# Covering the K57–R61 Strand-and-Loop Segment and the Y121–T129 Helix of a Polyketide Cyclase-Family Protein

The surface covered by the binder has two sides. One runs from K57 to R61, where strand residues flank the loop residues L59 and G60. The other begins in the loop S116–P119 and continues into a helix bearing Y121, F122, R125 and T129. Its center is apolar, chiefly L59, I118, P119 and F122, while K57, R61 and R125 add positive charge around it. The target is a polyketide cyclase / dehydrase family protein from Mycobacteriaceae, possibly one domain of a longer chain. No laboratory measurements enter this account: structures and binding effects alike are computational predictions.

Target sequence: MAVRTSRKLVIEAPPEAIMDALADVEALLSYTPAYRRVEILDRYDDGRPHHVRLAVKVLGRVDEELLEFRWGPDWLVWDAAQTKQQYAQHVEYTLRPDHVGTSTTVTVDVTVEPDSLIPDYFIKRAGKTIIDAANEGLRQRVLRGKASDQPE

The binder is a minibinder of 91 residues. Three of its helices meet the target, together with a loop between helices 2 and 3.

Starting design: SEDEEIEELFDEFISAAKKGEPIEKIIEIPAKILRKSPLNKSEAESLVRYLGYQFVKENGPKFSPSESGELRERQLRLQEALLELVREMFQ

In silico complex, binder last:
Amino acid sequence: MAVRTSRKLVIEAPPEAIMDALADVEALLSYTPAYRRVEILDRYDDGRPHHVRLAVKVLGRVDEELLEFRWGPDWLVWDAAQTKQQYAQHVEYTLRPDHVGTSTTVTVDVTVEPDSLIPDYFIKRAGKTIIDAANEGLRQRVLRGKASDQPE
Amino acid sequence: SEDEEIEELFDEFISAAKKGEPIEKIIEIPAKILRKSPLNKSEAESLVRYLGYQFVKENGPKFSPSESGELRERQLRLQEALLELVREMFQ
């Protein structure tokens, strides 16, 4: 049975800055406690990550995921191969700027097909917690990048 | 927050299983998870079956293949205790 979670966050930045921050996937370790290891296995010609290995701690267990990323100008999608705890995982990031272009709504849609007896209640709450931490960390990183646009 | 408390309780359960703590002590952790979670009886039963499986998985490496009967007996004792807890909660 698929478990779906959708979370939104407004980031006071244009989509391009947010997409660049999303491409820095190793930074996830610095602000998303559930993510224990991130390894970029290869990249597209433009330097954006293509295959990523991710270790995620959820509900007392660490799951090793192999992710395949696909990138657009204002969206990111990844799919996870089957793991010990799930048959499939699909994640979509969709960016929608306001008409002024100074703020962007980031929507994260996660679909998990769990391979366990754990009630969906726990999977949904864990997903919300992970996504919210990742989104707030992303926001802080993007905004810090704007503030430090001067030479270092 | 309540979400962080739930995650900590799952961590605590896994840790207790790895340590091989007595069933009587381990059962207190699922009881806390159940009290903090708005589950119906069927969901509560699914949770306790899940935790029983996780217990065997985490505690099993301590036993040789020839000790599999002992591991099964520990799992059954935990499952029985957890199912009784569920029965009491959903009388």

In the starting model, helix 1 places D3 against the target's R125, F10 against L59 and F122, and D11 against K57. I33 in helix 2 and S37 and L39 in the loop reach F122. Helix 3 brings L47 to P119 and F122, and Y50 to L117 and I118. In each trial, mutations are made to the best design so far, the incumbent.

## 1. Trial 1: E28A and L47F

The mutations are E28A in helix 2 and L47F in helix 3. Together they are predicted to be neutral, and the incumbent stays as it was. Position 28 has no steady contact with the target before or after. At position 47, phenylalanine rests on P119 and F122 just as leucine did. Nearby, the binder's E43 leaves P119 while R49 gains L117. One apolar side chain replaces another here, which probably explains why so little changes.

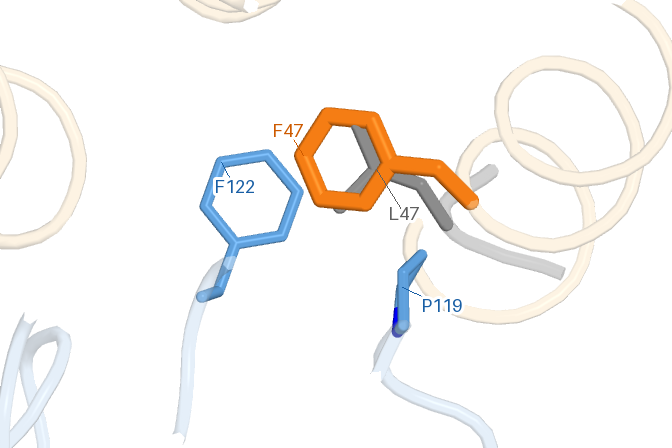
Close-up of L47F near the target's P119 and F122, with the old side chain in gray, the new one in orange and the target residues in blue. These views use one predicted model apiece and draw its polar contacts as dashes; the description keeps to bonds found in a majority of the models.

## 2. Trial 2: D11S and S37A

Here D11S changes helix 1 and S37A changes the loop before helix 3. The pair brings a plain predicted gain, so both mutations are carried forward in a new incumbent. D11 formed a salt bridge with the target's K57; S11 keeps a hydrogen bond to it. A37 touches Y121 and F122, as S37 did. Elsewhere, I14 reaches R61 and E58 forms a salt bridge with it. Alanine's less polar side chain may suit the aromatic pair better than serine's, but the trial does not separate the two mutations.

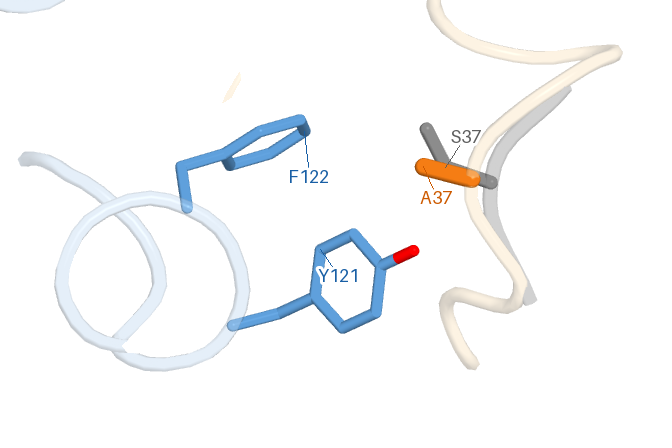
Close-up of S37A beside the target's Y121 and F122.

## 3. Trial 3: D3H and I33T

D3H lies near the start of helix 1, and I33T lies in helix 2. The combination is computed to be strongly unfavorable, and the incumbent is kept. D3 pairs with the target's R125 through a salt bridge; H3 instead touches A126 and T129, with a hydrogen bond to T129. T33 still meets F122. The binder's E2 takes up a salt bridge with R125, but S11 loses K57, A37 loses F122 and Q54 loses R61. A likely contributor is charge: histidine, mostly neutral, cannot replace aspartate's pairing with arginine.

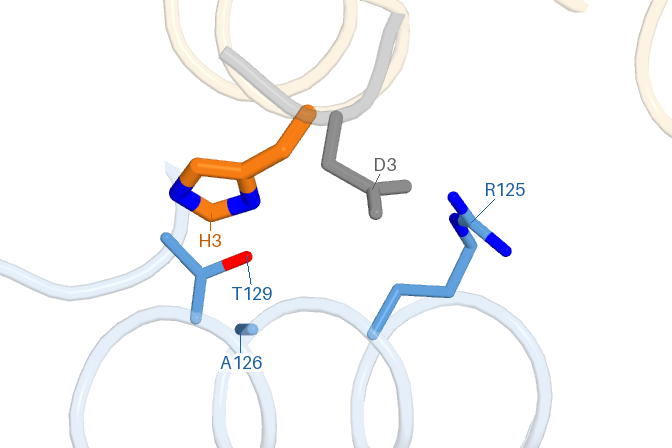
Close-up of D3H with the target's R125, A126 and T129.

## 4. Trial 4: F10W and S46T

F10W falls in the middle of helix 1, and S46T in helix 3. The result is a large predicted loss, and the incumbent stands. W10 touches the same three target residues as F10: L59, I118 and F122. T46 rests on L117, where S46 made only slight contact with L117 and P119, and E43 gives up P119. These contacts do not account for so large a loss. Tryptophan's greater size may be hard to accommodate in this apolar spot, though the contact list cannot confirm it.

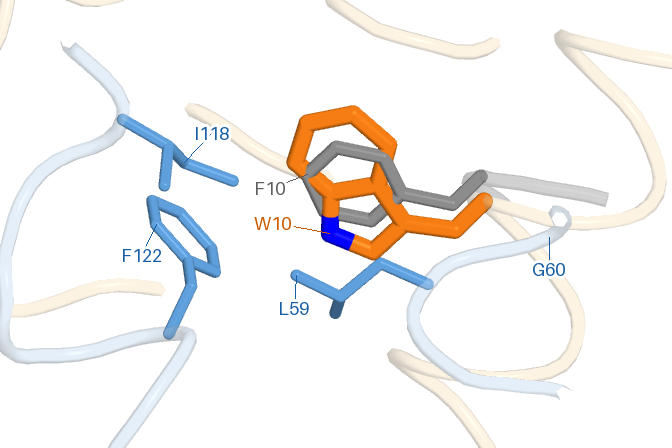
Close-up of F10W with the target's L59, G60, I118 and F122.

## 5. Trial 5: R35K and S46T

R35K sits in helix 2, and S46T in helix 3 appears again with this new partner. The predicted effect is negligible, leaving the incumbent in place. Position 35 has no steady target contact with either side chain. T46 now settles on P119, and the binder's E58 loses its salt bridge with R61. Since S46T is tolerated here, it is unlikely to be the main cause of trial 4's loss, which points toward F10W.

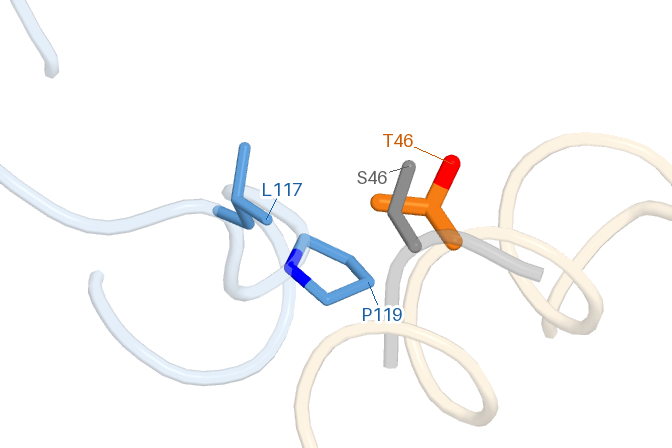
Close-up of S46T near the target's L117 and P119.

## 6. Trial 6: I33K and A37S

I33K changes helix 2, and A37S restores the starting residue in the loop. The pair is computed to be highly unfavorable, so neither mutation is kept. I33 rested on F122, and A37 on Y121 and F122; K33 and S37 have no steady contact with the target. New contacts form at the end of helix 1: E2 with R125, D3 with K128, and I6 with Y121. They do not offset the predicted loss. A charged lysine is probably a poor substitute for isoleucine beside an aromatic ring, although A37S may share the blame.

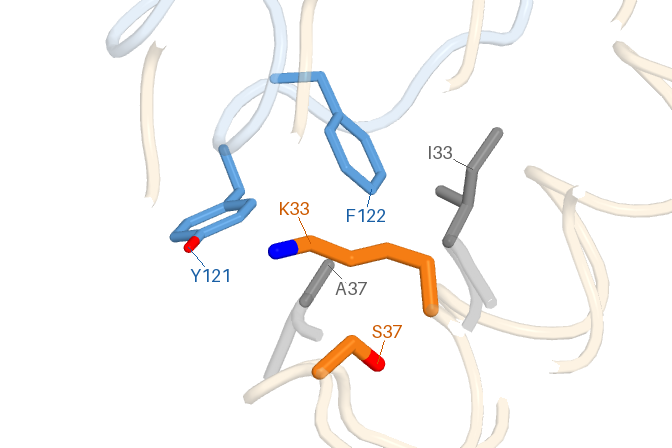
Close-up of A37S and I33K near the target's Y121 and F122.

## 7. Trial 7: F10T and S11N

Two neighbors in helix 1 change at once, through F10T and S11N. A large predicted loss follows, and the incumbent remains. F10 had covered L59, I118 and F122, while S11 had held a hydrogen bond to the target's K57. The model gives no reliable placement for the variant, so its new contacts cannot be read. Threonine is smaller, more polar and not aromatic, which plausibly weakens the apolar center, but S11N is not tested apart from it.

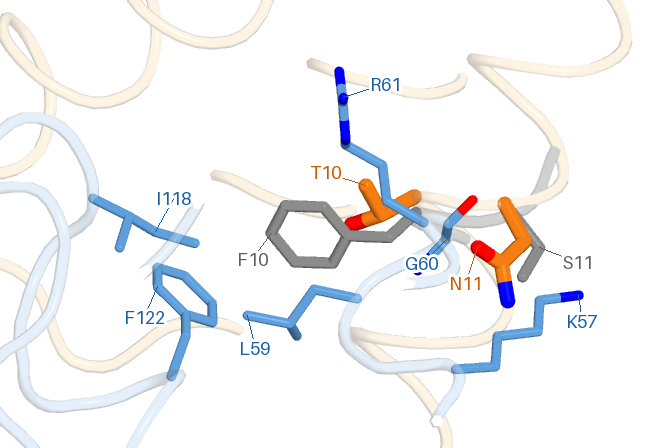
Close-up of F10T and S11N, laid onto the earlier design's pose, with the target's K57, L59, G60, R61, I118 and F122.

## 8. Trial 8: E7I and L47F

E7I is in helix 1, while L47F returns in helix 3. This combination carries a plain predicted loss, and the incumbent is unchanged. The side chain of E7 hydrogen-bonds to the backbone of L59 and G60 and lies against V58 and L59. I7 turns up beside A126 and T129 instead. F47 keeps both P119 and F122. Because L47F was neutral with E28A, E7I is the likelier source of the loss, perhaps because isoleucine's apolar side chain cannot form those hydrogen bonds.

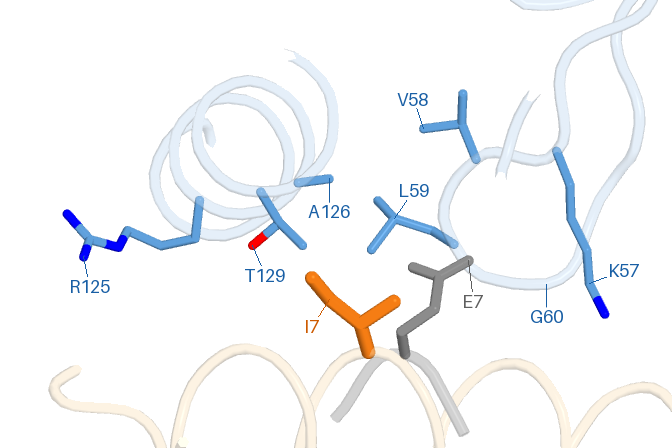
Close-up of E7I with the target's K57, V58, L59, G60, R125, A126 and T129.

## 9. Trial 9: I14V and A37E

I14V trims a side chain in helix 1, and A37E enlarges one in the loop. Together they are predicted to be far worse than the incumbent, which stays. Previously I14 touched G60 and R61, and A37 touched Y121 and F122. The variant has no dependable modelled placement, so neither new contact can be described. Glutamate's bulk and charge probably sit badly beside the two aromatic residues; how much I14V adds is unknown.

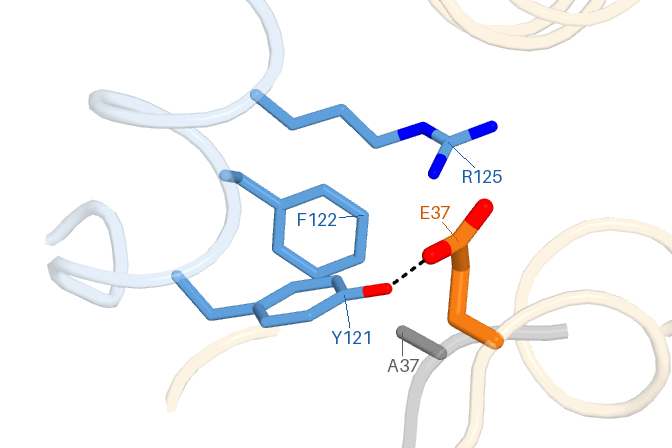
Close-up of A37E near the target's Y121, F122 and R125.

## 10. Trial 10: F10V and E58W

F10V alters helix 1, and E58W alters helix 3. The outcome is a large predicted loss, with no change of incumbent. V10 touches only L59, giving up I118 and F122. W58 finds no steady contact, so the salt bridge between E58 and the target's R61 disappears. I14, I33 and E43 also lose contacts, while E2, D3 and Y50 gain polar ones. Valine's smaller, non-aromatic side chain likely leaves the center under-filled, though E58W may contribute.

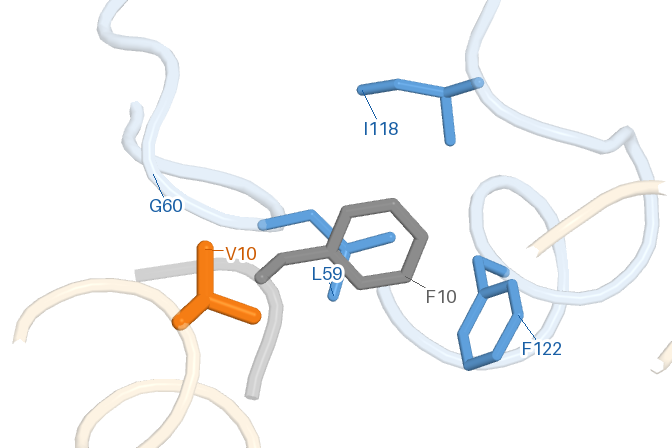
Close-up of F10V with the target's L59, G60, I118 and F122.

## 11. Trial 11: S11E and A37S

S11E places a negative charge in helix 1, and A37S returns serine to the loop. The pair is computed to be unfavorable, and the incumbent holds. E11 forms a salt bridge with the target's K57 and also touches G60, replacing the hydrogen bond from S11. S37 keeps F122 but loses Y121. The added charge pairing evidently does not secure a predicted gain, and serine's polarity beside the aromatic residues may be part of the cost.

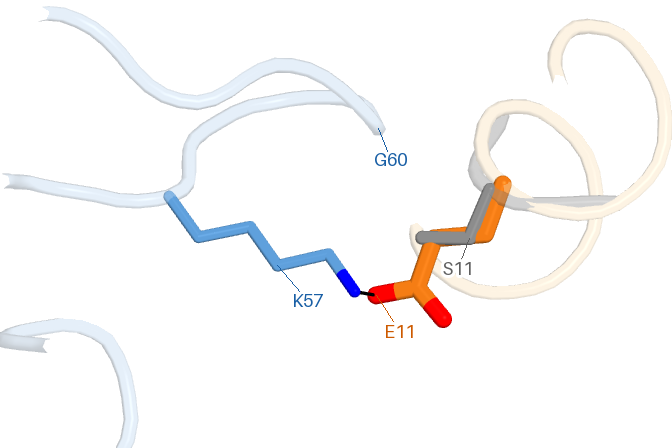
Close-up of S11E with the target's K57 and G60.

## 12. Trial 12: E7L and K57E

E7L is in helix 1, and K57E changes the binder's own K57 in helix 3. The two together are predicted to make no real difference, so the incumbent continues. L7 moves to A126 and T129, abandoning the hydrogen bonds that E7 made to the backbone of L59 and G60. The binder's K57 sat near the target's R61 with like charge; E57 forms a salt bridge with it. Y53 gains L117, while S11 loses the target's K57. The improved charge match at position 57 may offset a cost at position 7, but the trial cannot show this.

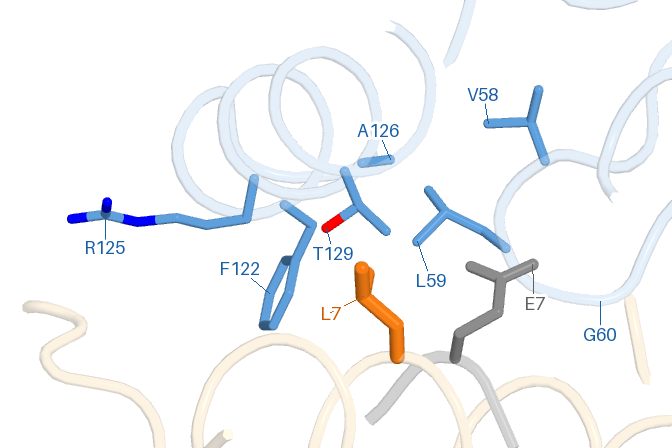
Close-up of E7L with the target's V58, L59, G60, F122, R125, A126 and T129.

## 13. Trial 13: I14F and E43Q

I14F changes helix 1, and E43Q changes helix 3. They yield a plain predicted gain, and both join D11S and S37A in a new incumbent. F14 touches G60 and R61, as I14 did, and Q43 stays on P119. The only listed loss is the contact between Q54 and R61. Phenylalanine's larger surface may cover G60 and R61 better, while the share owed to E43Q remains open.

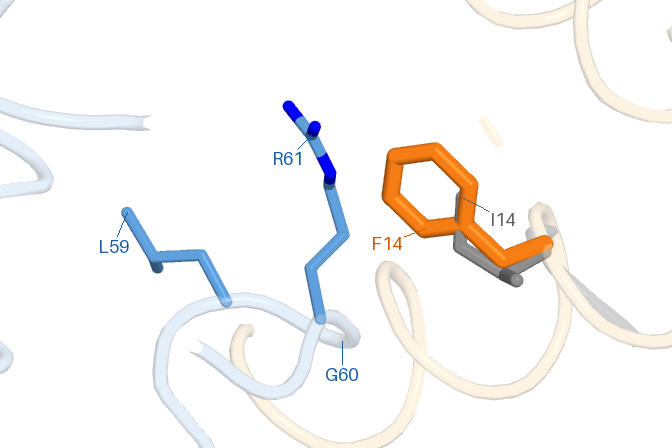
Close-up of I14F with the target's L59, G60 and R61.

## 14. Trial 14: E7D and L47P

E7D shortens an acidic side chain in helix 1, and L47P brings proline into helix 3. The pair suffers a large predicted loss, so the incumbent remains. D7 keeps the hydrogen bonds to the backbone of L59 and G60 and adds a salt bridge with the target's K57. P47 retains P119 but loses F122. Around them, F14 leaves G60 and L39 leaves both Y121 and F122, despite new contacts from E2 and D3. With position 7 still well engaged, proline's smaller reach at position 47 is the more likely weakness.

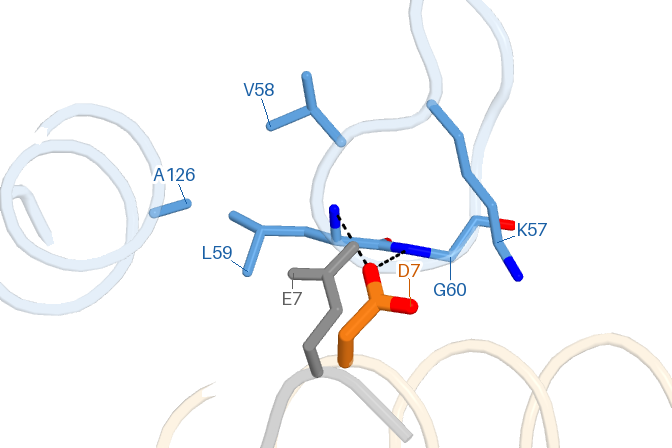
Close-up of E7D with the target's K57, V58, L59, G60 and A126.

## 15. Trial 15: F10M and P38S

F10M is in helix 1, and P38S is in the loop. They are computed to be strongly unfavorable together, and the incumbent is retained. The binder shifts on the target. M10 keeps only L59, and S38 loses P38's contact with Y121. I6, I33 and A37 all leave F122, while E8, S46 and Y50 gain contacts elsewhere. Methionine is apolar but not aromatic, which may matter at position 10; the shift and P38S prevent a firm assignment.

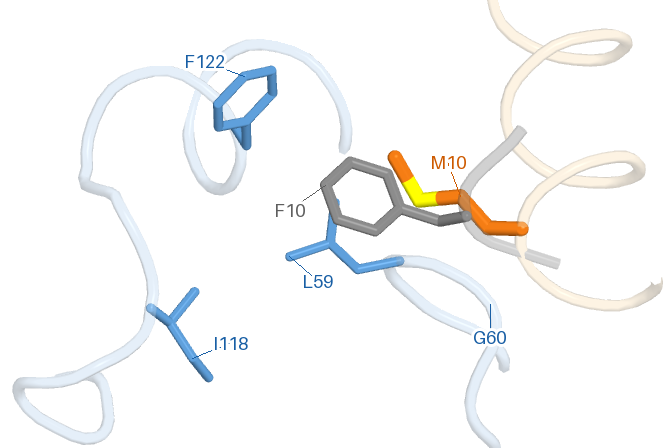
Close-up of F10M with the target's L59, G60, I118 and F122.

## 16. Trial 16: A37P and S46E

A37P changes the loop, and S46E puts a charge in helix 3. Their combination gives a large predicted loss and leaves the incumbent standing. P37 touches both Y121 and F122, whereas A37 in this incumbent touches only F122. E46 reaches P119, and D3 adds a hydrogen bond to T129; Y50 loses S116. The contacts alone do not explain the size of the loss. A charged side chain beside apolar P119 may be one cost.

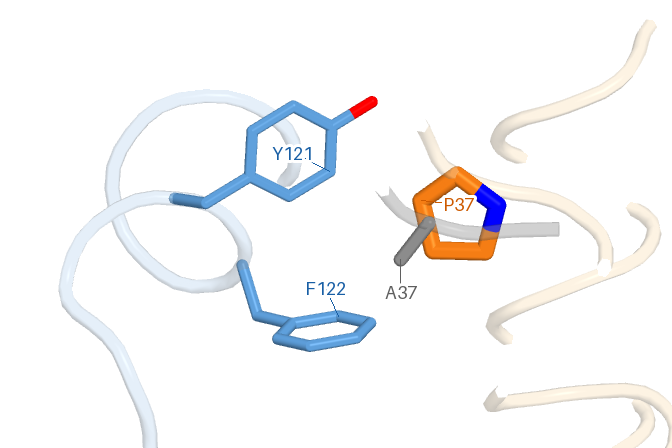
Close-up of A37P beside the target's Y121 and F122.

## 17. Trial 17: A37T and L39V

Both mutations, A37T and L39V, lie in the loop before helix 3. They bring a plain predicted loss, and the incumbent is kept. T37 touches Y121 and F122, but V39 holds only F122, where L39 had reached both. S46 gains P119 and L47 gains I118, while I6 loses F122 and Y50 loses L117. Valine's smaller size may explain the lost contact with Y121, though T37 could also contribute.

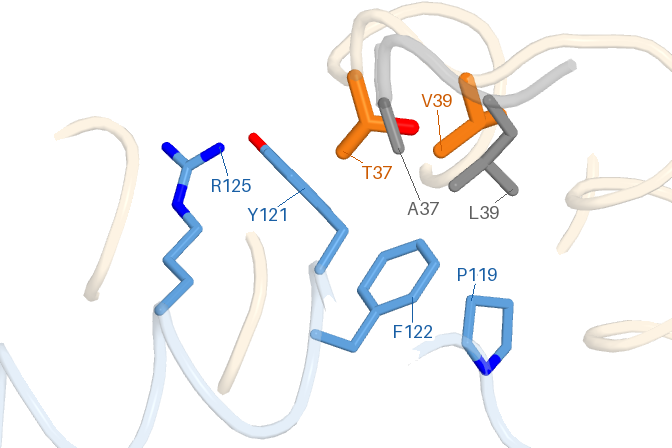
Close-up of A37T and L39V with the target's P119, Y121, F122 and R125.

## 18. The Final Design

The best design overall is the incumbent from trial 13, carrying D11S, I14F, S37A and E43Q. It is predicted to be far better than the starting design, and its modelled interface is confident.

Final design: SEDEEIEELFSEFFSAAKKGEPIEKIIEIPAKILRKAPLNKSQAESLVRYLGYQFVKENGPKFSPSESGELRERQLRLQEALLELVREMFQ

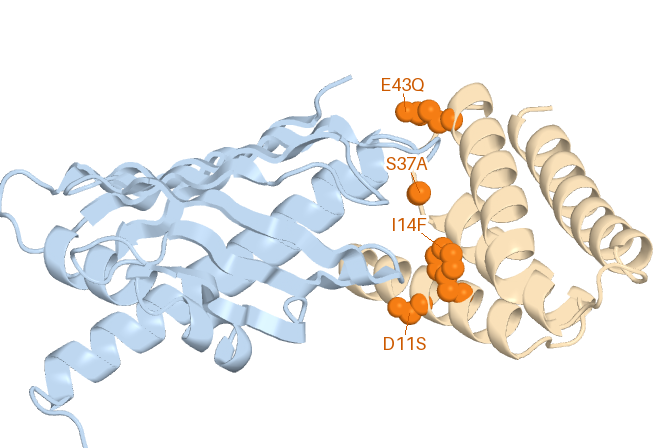
The whole final complex, with the target in pale blue, the binder in pale orange and the side chains that differ from the start as orange spheres.

## 19. What This Target Wants from a Binder

The predictions favor an apolar center with selected polar contacts around it. Position 10 carries much of that center and favors phenylalanine, facing L59, I118 and F122. Every replacement tried there, whether larger, smaller or more polar, belongs to a pair with a large predicted loss. Position 14 appears to welcome a large aromatic side chain against G60 and R61, although that gain arrived together with E43Q.

Beside Y121 and F122, position 37 favors small, apolar alanine. Serine, threonine, proline and glutamate all appear in losing pairs, none tested alone. Isoleucine at 33 and leucine at 39 are the safer choices near F122, and lysine at 33 looks especially risky. Position 47 accepts leucine or phenylalanine over P119 and F122, while proline is best avoided.

At the edge, the predictions favor an acidic residue at position 3 to pair with R125, and serine at 11 for a hydrogen bond to K57. More charge at 11 brought no predicted gain. Glutamate at 7 suits the exposed backbone of L59 and G60, but the neutral trial with E7L and K57E leaves its necessity uncertain. That same trial suggests that an acidic residue at position 57, facing R61, is at least tolerable. Overall, the predictions favor protecting the aromatic and apolar contacts around F122 before adding charge at the rim.